# Side-chain replacements in a nanobody against Rickettsia conorii RC0915

The target is the uncharacterized protein RC0915, or possibly one domain of it: MSVQNICSTKAYDMLISNDNAFLVDVRTREEWQQVGIPHLDNKNKVIFLSWQLNKDFEDNFLSIVNDKIHAIIFFLCRSGYRSFIAANFITNIGYKNCYNISDGFEGNNQDKGWKQNNLPWQF

The starting binder is a 117-residue nanobody: QLQLVESGGGLVQAGGSLRLSCTASGSTYEMGWFRQGPGKEREFVASINWDGSITYYVDSVKGRFTISRDNAKNTLYLQMNSLKSEDTAVYYCAAEAEDNPYGYDHWGKGTRVTVSS

The predicted pose of the binder on its target:
Amino acid sequence: MSVQNICSTKAYDMLISNDNAFLVDVRTREEWQQVGIPHLDNKNKVIFLSWQLNKDFEDNFLSIVNDKIHAIIFFLCRSGYRSFIAANFITNIGYKNCYNISDGFEGNNQDKGWKQNNLPWQF
Amino acid sequence: QLQLVESGGGLVQAGGSLRLSCTASGSTYEMGWFRQGPGKEREFVASINWDGSITYYVDSVKGRFTISRDNAKNTLYLQMNSLKSEDTAVYYCAAEAEDNPYGYDHWGKGTRVTVSS
């Protein structure tokens, strides 16, 4: 199964218009502290869970998201790579509505990303 | 409403030291120091978790600055040693409230630090 890529501006529109949509920021704590974090009016829709190369990501994700298997879930990292890996991992455990925010928080060669698109963010 | 009040800013010569304080009006979770130099964006300086066991520093201040907290006094500190002209900035205290641990939702008004050569 392949994860759909989506730009940050469209992902934001879907996040604010759908009660069953969630944002998972898989960056490091240092990145959250030093670069900033995405902000939504409903803070419960933003989940901070670092993607690291080991076993605990699935367990921590499930402890937060529980059995909301039908939720629409957008994965975010700095520039779209780590979030693509995380999104595919969660798709493979049964979450069928996962998206990768392919321009990330800080952008890449193709697009500006969440912060530079002036989407809401805070430190 | 959580209030944060910084103090300890001032004029100091390069190579000198200064200690900033930030008094919170109630319990806090993570706290941090940010700074904004002339014509620059606000940048992270240091942070400390609720019990002081974990600290983070931006690379440019590692070894020179020390963050600490005294929870009995609801006070955050920044000891700044070996100050350089590029440390000139307004320094802001920031905190996560205990009831909202995701992001720095509370900010002080800042205290100015000027490092002269």

The site of interest on the target combines helical residues R29, E30, W32, Q33, Q34 and K43 with strand residue F48 and loop residues I37, Q122 and F123. Numbering runs sequentially along each chain and follows no antibody scheme. All structures and binding effects here are computed by a model, not measured.

Each round alters the best design so far, the parent. The model cannot place the starting nanobody reliably, so none of its residues has a dependable target contact.

## Round 1: S47→Q

Binder S47 sits in the framework just before CDR2, and glutamine gives it a longer polar arm. The variant probably scores below the parent. Its placement stays uncertain, so no contact explains the result.

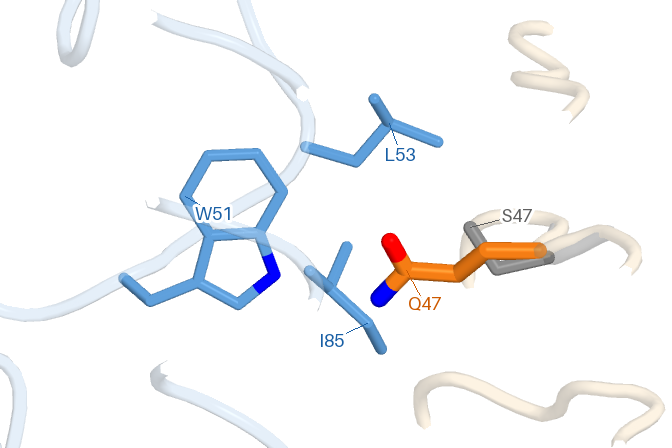
S47→Q near target W51, L53 and I85, with the old binder laid onto the new pose, the old side chain gray, the new one orange and target residues blue. The close-ups each come from a single predicted structure, whose polar contacts are dashed; the discussion ignores those that don't recur across predictions.

## Round 2: E30→T + Y56→Q

The binder gives up a negative charge in CDR1 and an aromatic ring just past CDR2, neither with an established partner. Predicted affinity is lower. No trustworthy pose emerges, and the two effects cannot be separated.

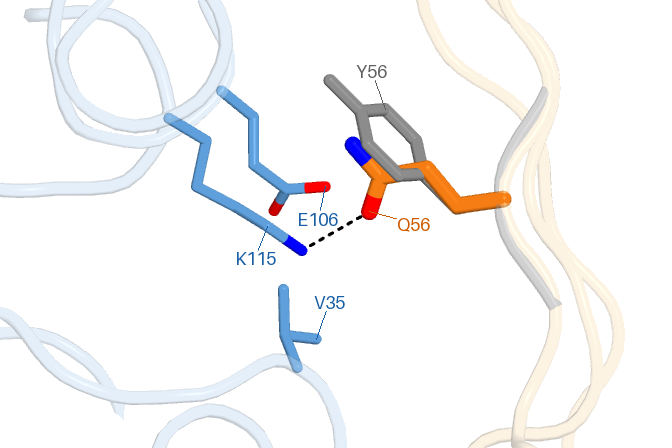
Y56→Q with target V35, E106 and K115, the old binder laid onto the new pose.

## Round 3: N100→D + G103→W

Two CDR3 residues without known contacts change: an amide becomes an acid, and a flexible glycine becomes bulky tryptophan. The pair underperforms in silico. Tryptophan might restrict the loop, but there is no reliable complex to test that idea against.

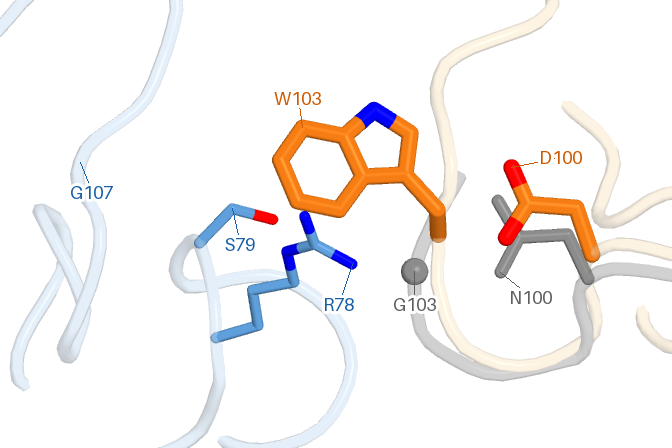
G103→W and N100→D with target R78, S79 and G107, the old binder superposed on the new pose.

## Round 4: E30→A + Y102→M

Alanine trims binder E30 to a methyl group, while methionine replaces a CDR3 ring with a flexible chain. This design scores below the parent. Docking is unresolved before and after, leaving the cause open.

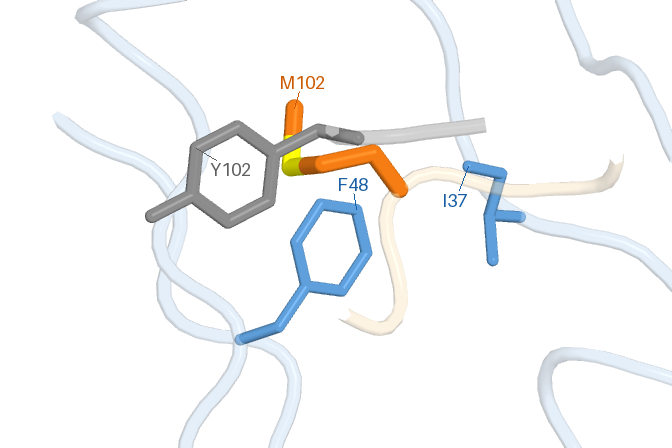
Y102→M with target I37 and F48.

## Round 5: Y104→S

Binder Y104 lies late in CDR3, with no assignable partner. Serine keeps a hydroxyl but drops the ring, and predicted affinity falls. The pose is still undefined, though the result hints that a hydroxyl alone cannot stand in for tyrosine.

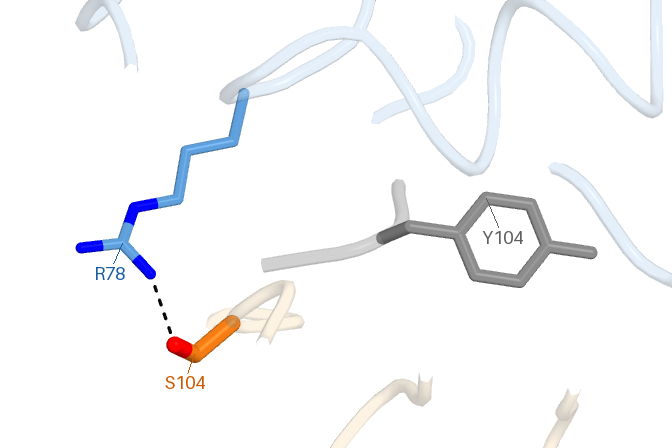
Y104→S with target R78, the old binder laid onto the new pose.

## Round 6: Y104→V

The same tyrosine now becomes valine, which is branched and hydrophobic. It too underperforms in silico, without settling on the target. Since both a polar and a nonpolar small residue lose ground, the ring's size or flatness may matter.

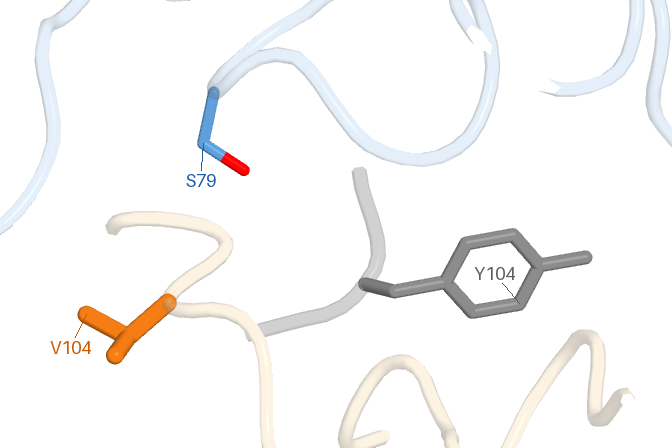
Y104→V with target S79, the old binder superposed on the new pose.

## Round 7: Y29→G + E30→S + P101→S + Y104→F

Two CDR1 side chains shrink, while CDR3 loses a rigid proline and the hydroxyl at 104. None has a defined contact in the parent. The combination scores lower, and its uncertain placement gives no way to single out a replacement.

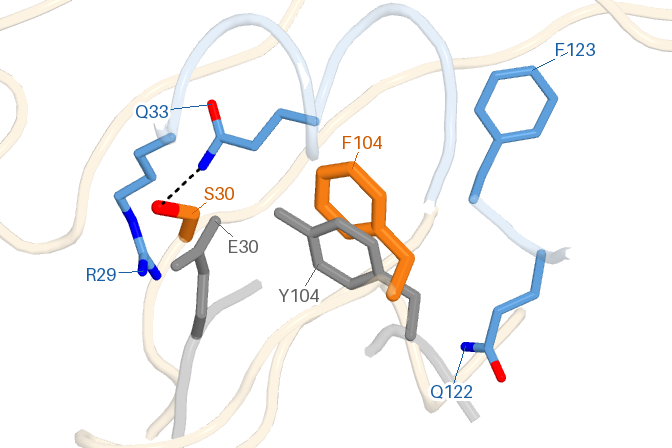
Y104→F and E30→S with target R29, Q33, Q122 and F123.

## Round 8: Y56→N

Binder Y56, still without a known partner, changes on its own to a short amide. Predicted affinity is lower. Taken with round 2, this suggests that the ring is useful, although neither variant docks clearly enough to show why.

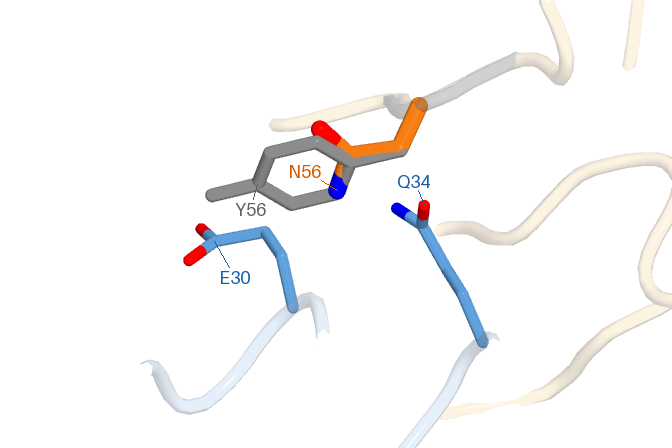
Y56→N with target E30 and Q34, the old binder laid onto the new pose.

## Round 9: D105→E

Glutamate keeps the charge of binder D105, near the end of CDR3, and extends it by one methylene. The variant scores below the parent. Reach or loop geometry could be responsible, but neither design offers dependable contacts.

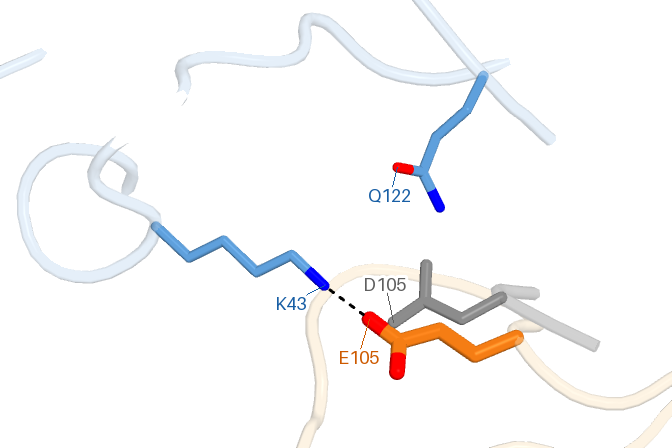
D105→E with target K43 and Q122.

## Round 10: N49→S + A97→S + N100→D + Y104→F

One modest replacement in CDR2 joins three in CDR3, all at positions with undetermined contacts. Together they underperform in silico, with no settled pose to explain it. The starting sequence remains the parent.

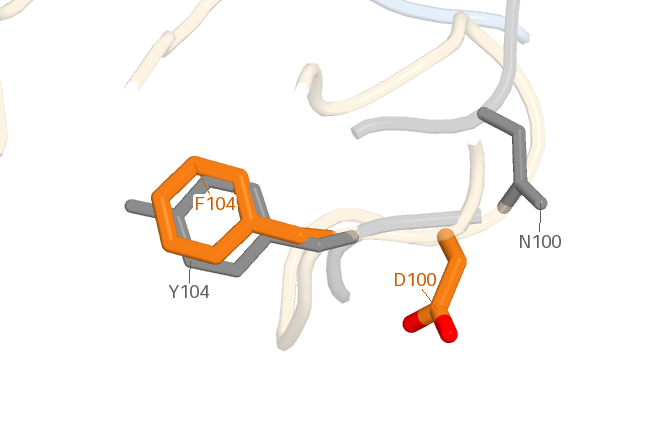
Y104→F and N100→D, with the old binder laid onto the new pose and no target residue near enough to draw.

## Round 11: E30→S + W50→G + A97→G + Y104→F

All three binder loops change, again at residues without established partners. CDR1 loses a charge, CDR2 loses a tryptophan, and CDR3 gains a glycine and sheds a hydroxyl. Predicted affinity is far higher, and all four replacements pass into the new parent.

The nanobody now has a defined pose. Its F104 lies against target F123, and their backbones share a hydrogen bond. Phenylalanine offers a broad nonpolar face to another aromatic residue, while the backbone bond can hold the chains in register.

Binder S30, G50 and G97 make no persistent target contact. The glycines may remove obstructing bulk or let the loops bend differently, but that is inference. Y104→F also appears in rounds 7 and 10, so it does not guarantee a gain.

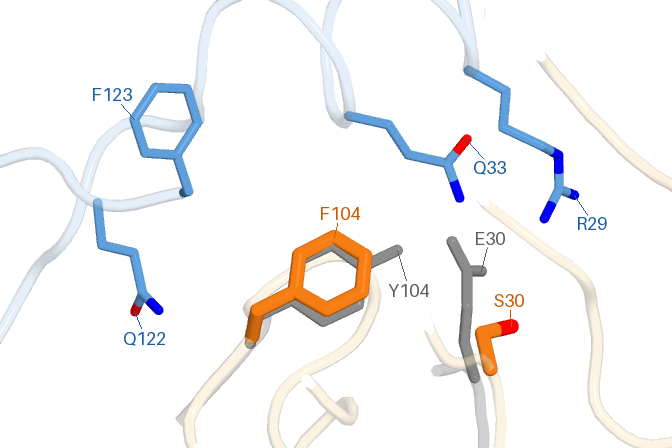
Y104→F and E30→S with target R29, Q33, Q122 and F123.

## Round 12: S47→Q + P101→M + Y102→E + F104→I

In the parent, binder S47 hydrogen-bonds to target Q33, and P101 grazes target I37 and F48. Binder Y102 rests against target R29, W32 and F48, while F104 pairs with target F123. Replacing all four scores far below the parent, which is retained.

The defined pose disappears. Losing both rings is a plausible cause: glutamate brings a charge to a largely aromatic patch, and isoleucine lacks a flat face. Glutamine may also be too long to keep serine's hydrogen bond, but the individual costs are unknown.

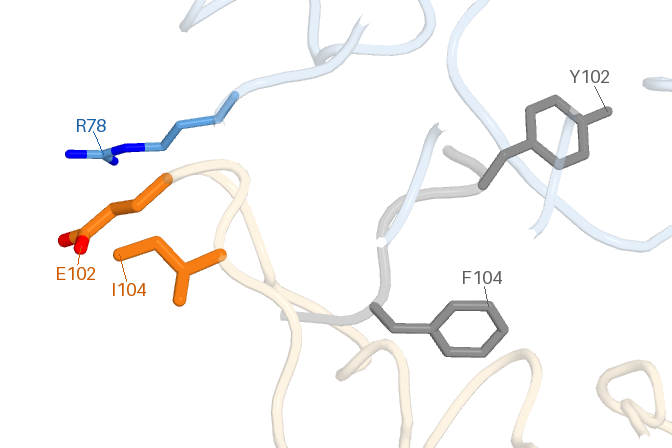
Y102→E and F104→I with target R78, the old binder superposed on the new pose.

## Round 13: Y29→G + P101→S

Binder Y29 has no lasting target contact, and P101 only brushes target I37 and F48. The double replacement outperforms the parent in silico and is carried forward.

Neither new residue holds a steady contact, but the interface shifts around them. Binder E96 gains a salt bridge to target R29 and a hydrogen bond to target Q33, which binder F104 now also leans on. Binder Y56 leaves target R29, and binder N100 releases target K43 and Q122. More flexible loops may permit this reseating.

This design differs from that of round 7 only by W50→G + A97→G. That pair therefore makes a large difference in this background, although its members are never tested separately.

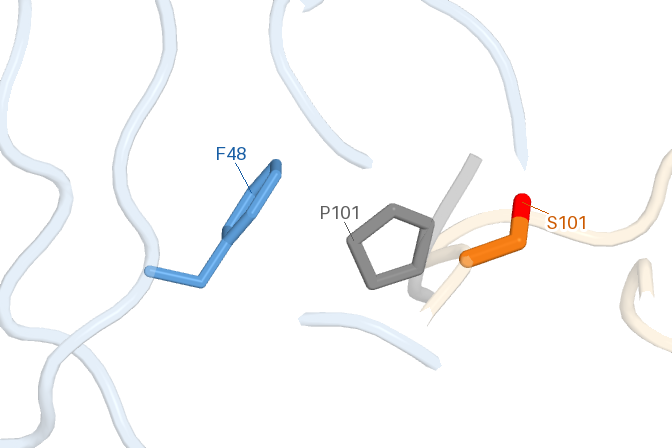
P101→S with target F48.

## Round 14: N100→D

Binder N100 now has no regular partner, and aspartate adds a negative charge with little change in shape. Predicted affinity is higher, so the replacement is kept.

D100 makes no stable contact either. Elsewhere, target Q33 exchanges its hydrogen bond with binder E96 for one with binder S30, which does not clearly explain the gain. Longer-range attraction to target K43 is one possibility. The same replacement features in rounds 3 and 10, so its benefit may depend on an already seated loop, or be masked there by the other changes.

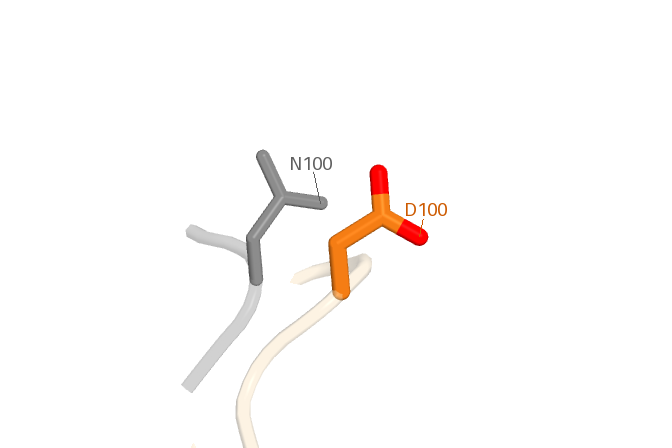
N100→D, with no target residue close enough to draw.

## The final design

The round 14 design is the best overall and scores far above the start. It carries Y29→G + E30→S + W50→G + A97→G + N100→D + P101→S + Y104→F.

Its sequence is: QLQLVESGGGLVQAGGSLRLSCTASGSTGSMGWFRQGPGKEREFVASINGDGSITYYVDSVKGRFTISRDNAKNTLYLQMNSLKSEDTAVYYCAAEGEDDSYGFDHWGKGTRVTVSS

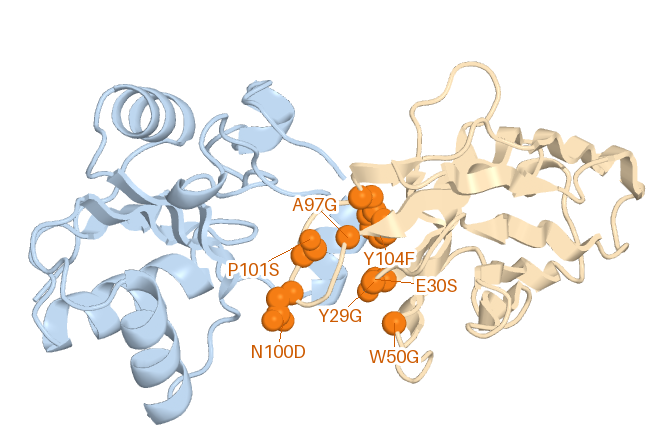
The whole final complex, with the target pale blue, the binder pale orange and side chains that differ from the start as orange spheres.

## What this target wants from a binder

The predictions favor two aromatic anchors in CDR3. In the confidently modelled final interface, binder Y102 covers target R29, W32 and F48, while binder F104 meets target Q33 and F123 and bonds to the latter's backbone. The binder's framework adds more rings: F34 and W107 against target F123, F44 against target Q33 and Q34, and Y56 against target E30.

Around these, the model favors acids facing basic residues and small polar side chains. Binder E96 forms a salt bridge with target R29, and binder D105 forms one with target K43 while hydrogen-bonding to target Q122. Binder S30 and S47 both hydrogen-bond to target Q33, and in the final complex the binder's S101 makes a backbone hydrogen bond to target R29.

Away from direct contact, the predictions favor aspartate at binder position 100 and glycines at 29, 50 and 97, though the glycines are tested only in combinations. They argue against small or aliphatic residues at 104, shrinking Y56 to an amide, and lengthening D105. Less conclusively, they also discourage removing the ring at 102 or enlarging S47.